Interviewer: A tryptophan stands out in the binding site of this target, an insertion element IS402-like domain-containing protein from Streptomyces. The binder is an 87-residue helical minibinder.

Target: MVGIVERLVPDELWDMFQRVVPEAPSRPQGGGRRRHGDREVLAAIVFVATSGCTWQQLPSASFGPSGATAHRRFAEWSKARVWAKLHRLVLDELGARGELDWSRCAIDSVNMRALKRGS

Starting design: QRHLSPKEQFLKEFLGKASKYAYGISQLLKEHRRLKKAGKLTKKEKKREVRKVRKLLDEFDEKMENLDEESKEEYGEEGYEAAENNQ

Backbone model:
Amino acid sequence: MVGIVERLVPDELWDMFQRVVPEAPSRPQGGGRRRHGDREVLAAIVFVATSGCTWQQLPSASFGPSGATAHRRFAEWSKARVWAKLHRLVLDELGARGELDWSRCAIDSVNMRALKRGS
Amino acid sequence: QRHLSPKEQFLKEFLGKASKYAYGISQLLKEHRRLKKAGKLTKKEKKREVRKVRKLLDEFDEKMENLDEESKEEYGEEGYEAAENNQ
Repeated sequence: MVGIVERLVPDELWDMFQRVVPEAPSRPQGGGRRRHGDREVLAAIVFVATSGCTWQQLPSASFGPSGATAHRRFAEWSKARVWAKLHRLVLDELGARGELDWSRCAIDSVNMRALKRGS
Repeated sequence: QRHLSPKEQFLKEFLGKASKYAYGISQLLKEHRRLKKAGKLTKKEKKREVRKVRKLLDEFDEKMENLDEESKEEYGEEGYEAAENNQ
């Protein structure tokens, strides 16, 4: 039986994500090897992003982190460009080095211009 | 017969949509790694995988952009800044 966190952040995606997350600042417990919150936080972020619910509506009992925690982490990871780094790493793993997001760089510029107020 | 709460119904309906997205990326990565390790990955198959993954990644990025905007609406700029006044 696969839990909600593993369904939203499967092992393959989690492996890739761990490579792009800043190691020290992303560990709220002060630097131990045992970080159990990042995968749960990522799952919560994916759920909110795809379900359309608000952070305050996040079912925290199902994910672990509060909506406020997940929101704070989302903001931190977005500032660190984690999502763009994740995209690059996934495409590189597929051997798309020569095809790696050339149009995404241009599209990212267009997306920032056009989609800041999307609904 | 088990009675589903409103929260459980909400999770069931939306988890299906959300998991298709993550599952799609995961299955493509898993398939790619398997074929590559076995020496069976062709250029045609790689192009097909890249096309599919790029589409999923573009959709994911768009949702993350929308989420950023929705977060500002949910917390407001004053609330948003107040939430970050702590380190």

Designer: All the structures and outcomes here come from a structure prediction model, so real binding may differ.

Interviewer: One variant combines Leu29Tyr, Ser71Asp and Glu73Tyr. Leu29, in the binder's first helix, touches target Met16, Glu93 and Leu94. In its second helix, Ser71 hydrogen-bonds to target Trp55, and Glu73 has no regular partner. If built, would this beat the start?

Designer: Probably not; it is predicted to fall short. The binder cannot be placed reliably, so there are no new contacts to interpret, and no single replacement can be blamed.

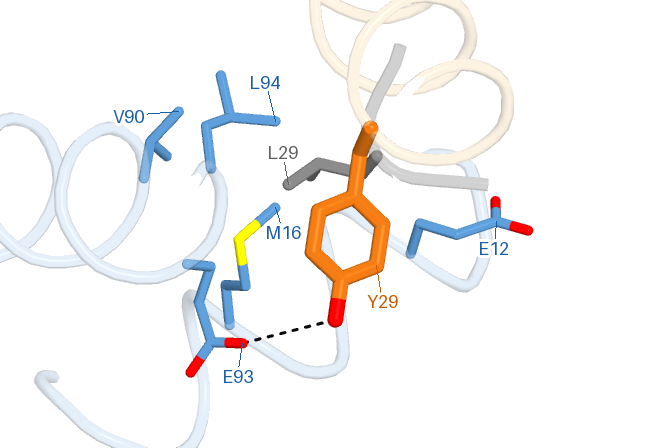
Leu29Tyr, with the old side chain gray, the new one orange, and target residues including Met16, Glu93 and Leu94 blue. In every panel, a dashed line is a polar contact in that particular model; the text counts only contacts that most of the models share.

Interviewer: Ala22, in the first helix, rests against target Pro10. Does the starting design bind better with Ala22Phe?

Designer: Yes, better, in the prediction. The ring reaches target Val9, Leu13, Leu42, Val46 and Leu86, probably filling a hydrophobic pocket too deep for alanine. Binder Tyr23 and Ile25 also gain contacts, while Ser26 loses its hydrogen bond to target Glu12. This becomes the working design.

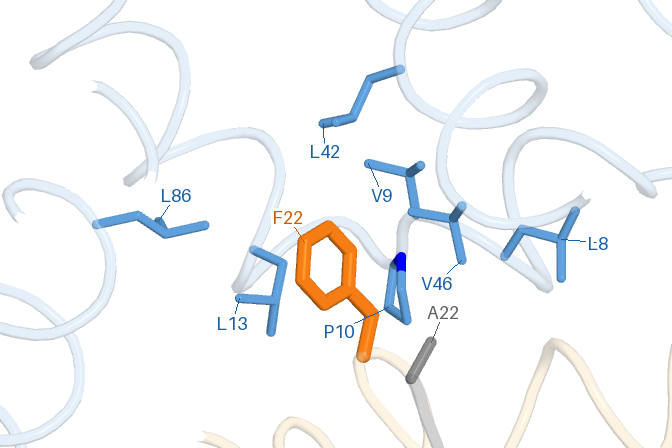
Ala22Phe with target Val9, Leu13, Leu42, Val46 and Leu86.

Interviewer: Glu69, in the second helix, makes no consistent contact. How should Glu69Phe rank against the working design?

Designer: Level with it in predicted binding, so Glu69 stays. The phenylalanine finds no lasting partner either, and a hydrophobic ring presumably adds little unless it is buried.

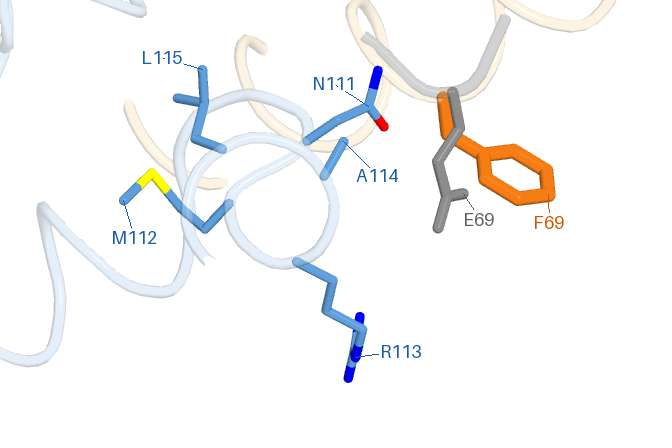
Glu69Phe with target Asn111 through Leu115.

Interviewer: Its neighbour Glu70 also lacks a regular partner. What is Glu70Arg likely to do to binding?

Designer: It is expected to enhance it. Arginine lies against target Gly52 and hydrogen-bonds to the backbone of Val48 and Cys53. Backbone carbonyls where a helix gives way to a loop often have room for hydrogen-bond donors, which arginine offers and glutamate lacks. That probably explains the gain, and Arg70 is kept.

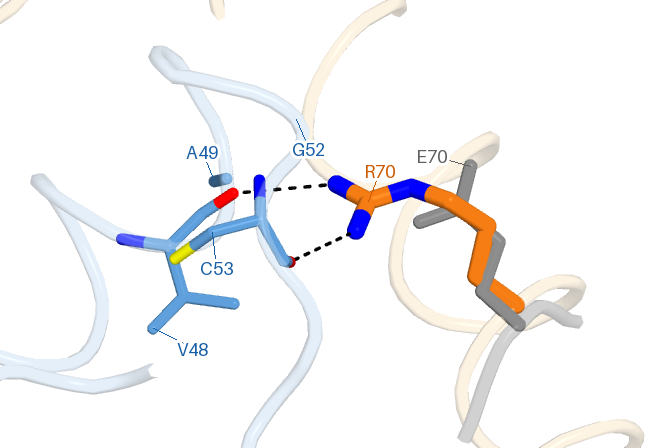
Glu70Arg with target Val48, Ala49, Gly52 and Cys53.

Interviewer: Phe14, in the first helix, touches target Phe47 and Ser51. How does Phe14Asn affect the thermodynamic favourability of binding?

Designer: It goes up, as modelled, and Asn14 joins the working design. Asparagine touches the same residues, and binder Arg54 gains a contact with target Glu99. A smaller polar group may suit the spot beside the target's serine, but the contacts don't really explain the result.

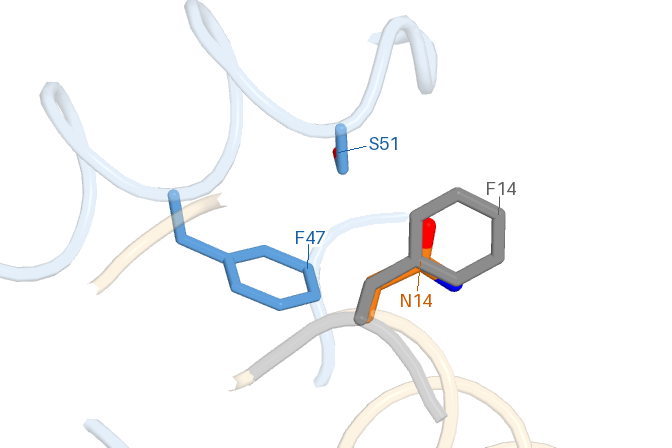
Phe14Asn with target Phe47 and Ser51.

Interviewer: Ser19, further along that helix, just grazes target Arg7 and Leu8. Would a Ser19Ala variant outdo the working design?

Designer: Probably not; they are predicted to be even. Alanine grazes the same pair, suggesting the hydroxyl contributes little in this design. Ser19 stays.

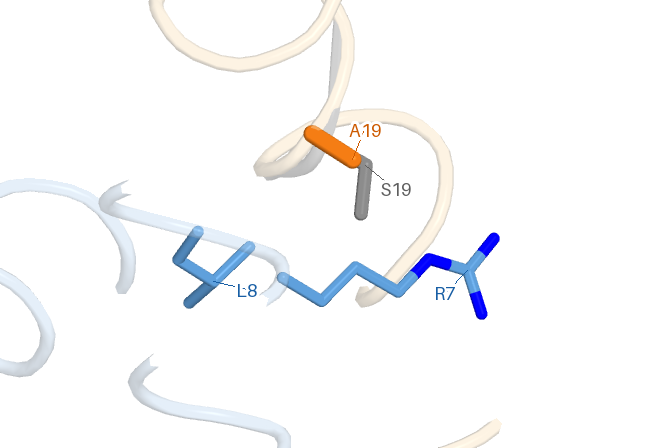
Ser19Ala with target Arg7 and Leu8.

Interviewer: Leu57, in the second helix, sits against target His87, Val90 and Leu91. Is binding better with Leu57Phe?

Designer: No, it is computed to be about the same. The ring trades target Leu91 for Leu86. Some hydrophobic contacts appear elsewhere, but binder Arg33 loses its salt bridge to target Glu93, and binder Arg54 lets go of target Glu99. Gains and losses may cancel, and Leu57 remains.

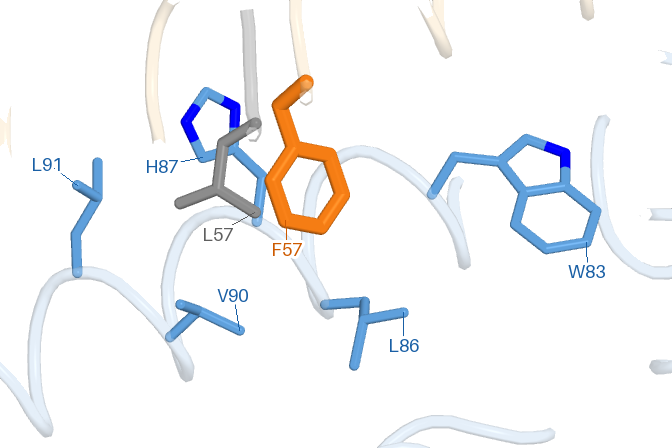
Leu57Phe with target Leu86, His87, Val90 and Leu91.

Interviewer: Lys7, early in the first helix, leans on target Pro59. Where should Lys7Ala rank?

Designer: Level with the working design, by prediction. Alanine hardly reaches the proline, and binder Arg54 again parts from target Glu99. Neither contact seems decisive, and the replacement is not kept.

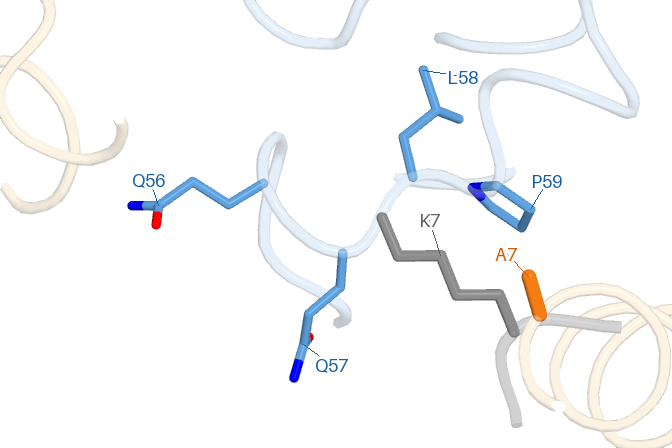
Lys7Ala with target Gln56 through Pro59.

Interviewer: Lys30, later in that helix, forms a salt bridge with target Glu12. What is Lys30His likely to do?

Designer: Likely nothing to predicted binding. Histidine only brushes Glu12, but binder Arg33 takes over the salt bridge, which may compensate. Lys30 stays.

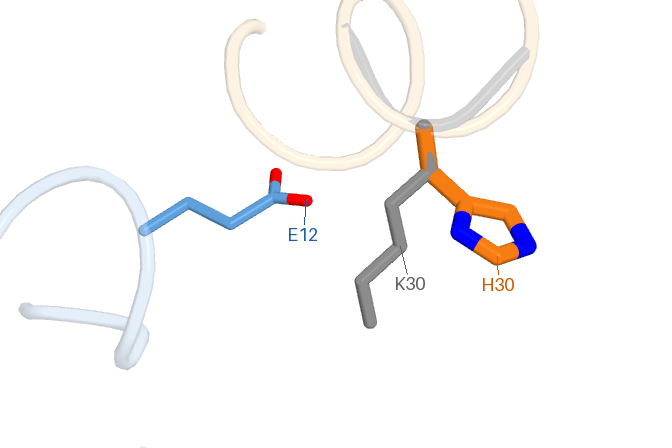
Lys30His with target Glu12.

Interviewer: Take Lys7Asp, Phe10Leu and Glu49Ile together. In the first helix, Lys7 touches target Pro59, and Phe10 meets target Phe47, Ser51 and Cys53. Glu49, in the second, skims target Leu94. What happens to the favourability of binding?

Designer: It is predicted to rise, and all three are carried forward. Asp7 still meets Pro59, Leu10 exchanges Ser51 for Pro59, and Ile49 still only skims Leu94. Binder Leu11 and Leu15 gain contacts with target Pro59 and Ile4 respectively, and binder Ser19 hydrogen-bonds to target Arg7, though the salt bridge to target Glu93 goes. The first helix may sit more snugly, but no one replacement can take the credit.

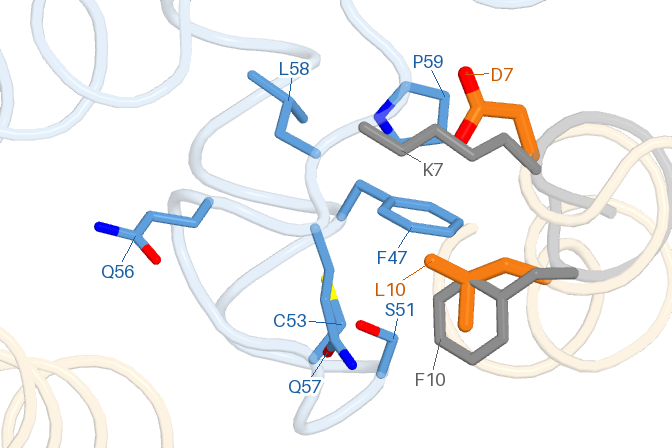
Phe10Leu and Lys7Asp with target Phe47, Ser51, Cys53 and Pro59.

Interviewer: Binder Ser71 hydrogen-bonds to target Trp55. If Ser71Met were built, would it beat the working design?

Designer: Probably not; its modelled binding is weaker. Methionine touches target Trp55, Ala68 and His71, but the serine's hydrogen bond is gone, and Trp55 bonds to the backbone of binder Leu67 instead. Hydrophobic contacts shift elsewhere too. A small hydroxyl-bearing side chain seems to fit better beside this tryptophan, so Ser71 stays.

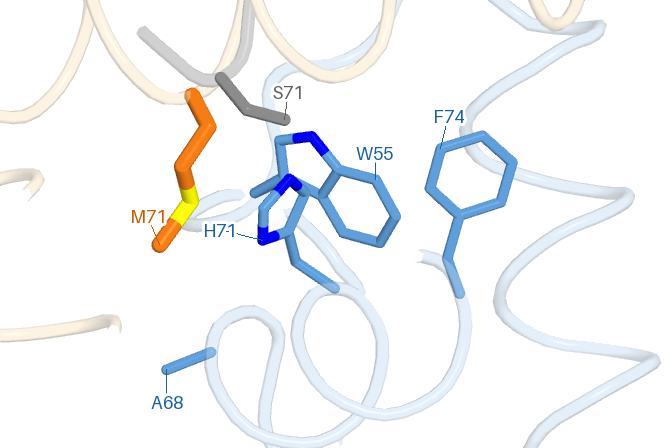
Ser71Met with target Trp55, Ala68, His71 and Phe74.

Interviewer: Arg54, in the second helix, now lies against target Leu91. Does Arg54Leu bind better?

Designer: No, about the same is expected. Leucine keeps that contact, probably doing what the hydrocarbon stretch of arginine already does. Arg54 remains.

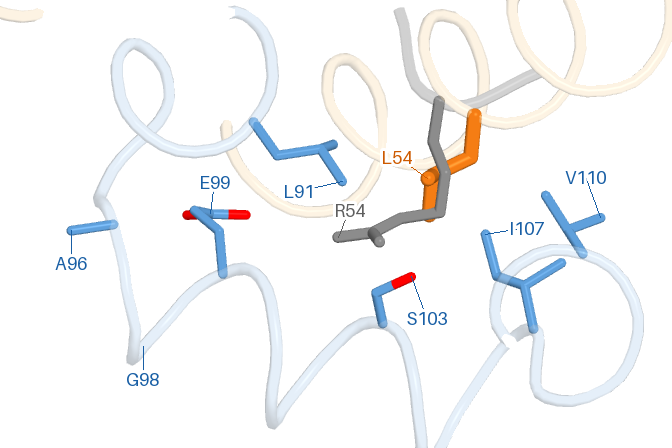
Arg54Leu with target Leu91, Ala96 and Glu99.

Interviewer: Binder Phe22 occupies the pocket of target Val9, Leu13, Leu42, Val46 and Leu86. How should Phe22Leu rank?

Designer: Level with the working design in computed binding. Leucine loses Val9 and Leu86 but still reaches Leu13, Leu42 and Val46. The pocket apparently wants more hydrophobic bulk than alanine has, without requiring a ring. Phe22 is retained.

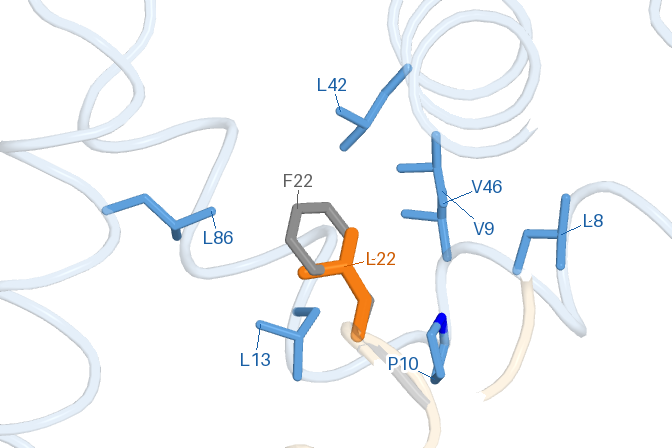
Phe22Leu with target Val9, Leu13, Leu42, Val46 and Leu86.

Interviewer: Val50, in the second helix, touches target Leu94. What is the likely effect of Val50Tyr?

Designer: The prediction shows no real change in binding. Tyrosine meets target Leu91 instead, and binder Leu29 loses target Met16. One leucine contact may be about as useful as the other, and Val50 stays.

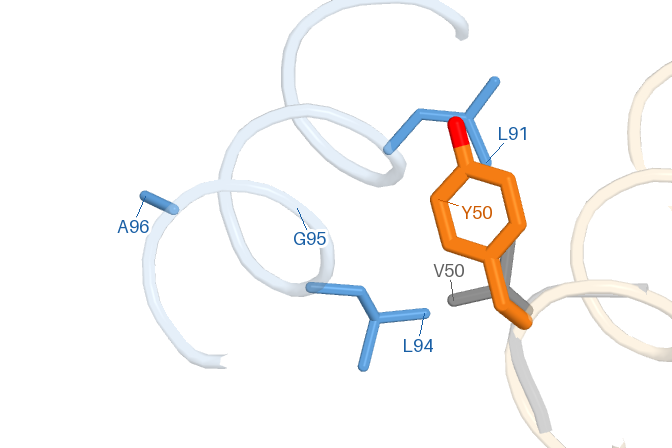
Val50Tyr with target Leu91, Leu94, Gly95 and Ala96.

Interviewer: Consider Leu11Phe, Leu15Gln and Glu74Met. In the first helix, Leu11 touches target Phe47, Pro59 and Phe63, and Leu15 touches target Ile4 and Leu8. Glu74, in the second, lies along target Thr54 and Trp55 and hydrogen-bonds to the backbone of Trp55 and Gln56. How does the favourability of binding respond?

Designer: It goes down in the model, so none is kept. Phe11 swaps Pro59 for Ile4, Gln15 has no stable partner, and Met74 retains only Thr54. Binder Ser19 and Arg70 also lose hydrogen bonds to target Arg7 and Ala49. Putting a polar group on a hydrophobic patch and removing a backbone-binding carboxylate are both plausible costs, but their effects can't be separated.

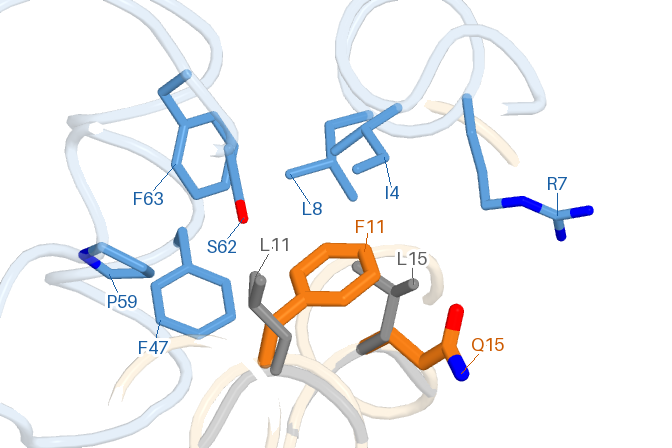
Leu11Phe and Leu15Gln with target Ile4, Leu8, Phe47, Pro59 and Phe63.

Interviewer: Binder Leu29 now touches target Met16 and Leu94. Would a variant with only Leu29Tyr beat the working design?

Designer: Probably not; the prediction has them even, and Leu29 stays. Tyrosine keeps Leu94 and trades Met16 for Glu93. This hints that Ser71Asp or Glu73Tyr hurts the earlier combination, although the surrounding design differs.

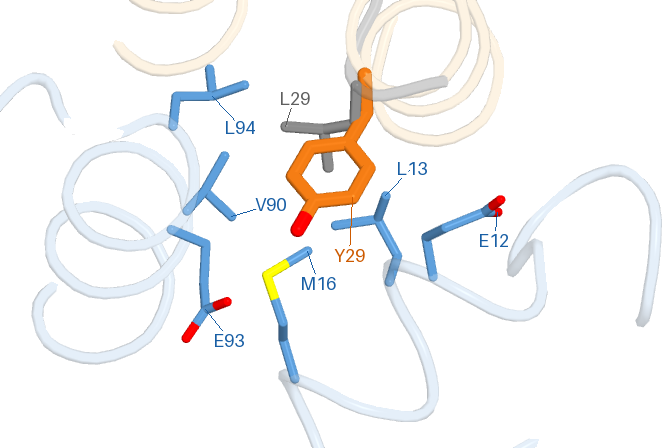
Leu29Tyr with target Met16, Glu93 and Leu94.

Interviewer: Which design ranks best overall?

Designer: The one carrying Lys7Asp, Phe10Leu, Phe14Asn, Ala22Phe, Glu49Ile and Glu70Arg. It is predicted to bind far better than the start, with a confidently modelled interface.

Final design: QRHLSPDEQLLKENLGKASKYFYGISQLLKEHRRLKKAGKLTKKEKKRIVRKVRKLLDEFDEKMENLDERSKEEYGEEGYEAAENNQ

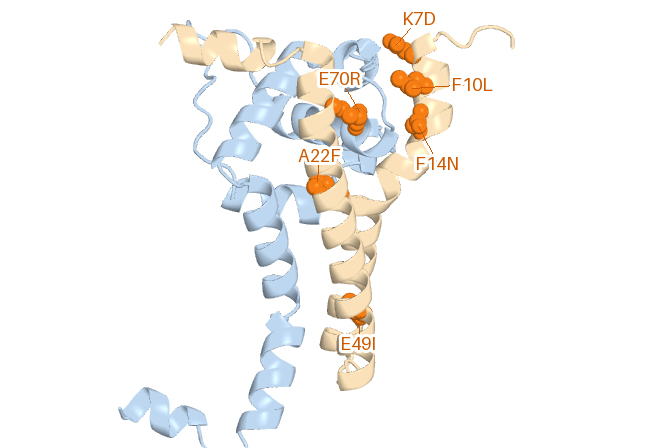
The whole final complex, with the target pale blue, the binder pale orange, and side chains that differ from the start as orange spheres.

Interviewer: So what does this target want from a binder?

Designer: The predictions favour a sizeable hydrophobic side chain, phenylalanine or leucine, at binder position 22, and arginine at 70 to bond with the target backbone around Gly52. They prefer asparagine to phenylalanine at 14, and serine to methionine at 71, beside target Trp55. Binder Asp7, Leu10 and Ile49 are supported only as a group, as is keeping Leu11, Leu15 and Glu74.

The single replacements at binder positions 19, 29, 30, 50, 54, 57 and 69 make little predicted difference, so extra bulk alone is no recipe. The predictions argue against trading the hydrogen bonds around target Trp55 for hydrophobic contact and, less certainly, against a polar side chain facing target Ile4 and Leu8.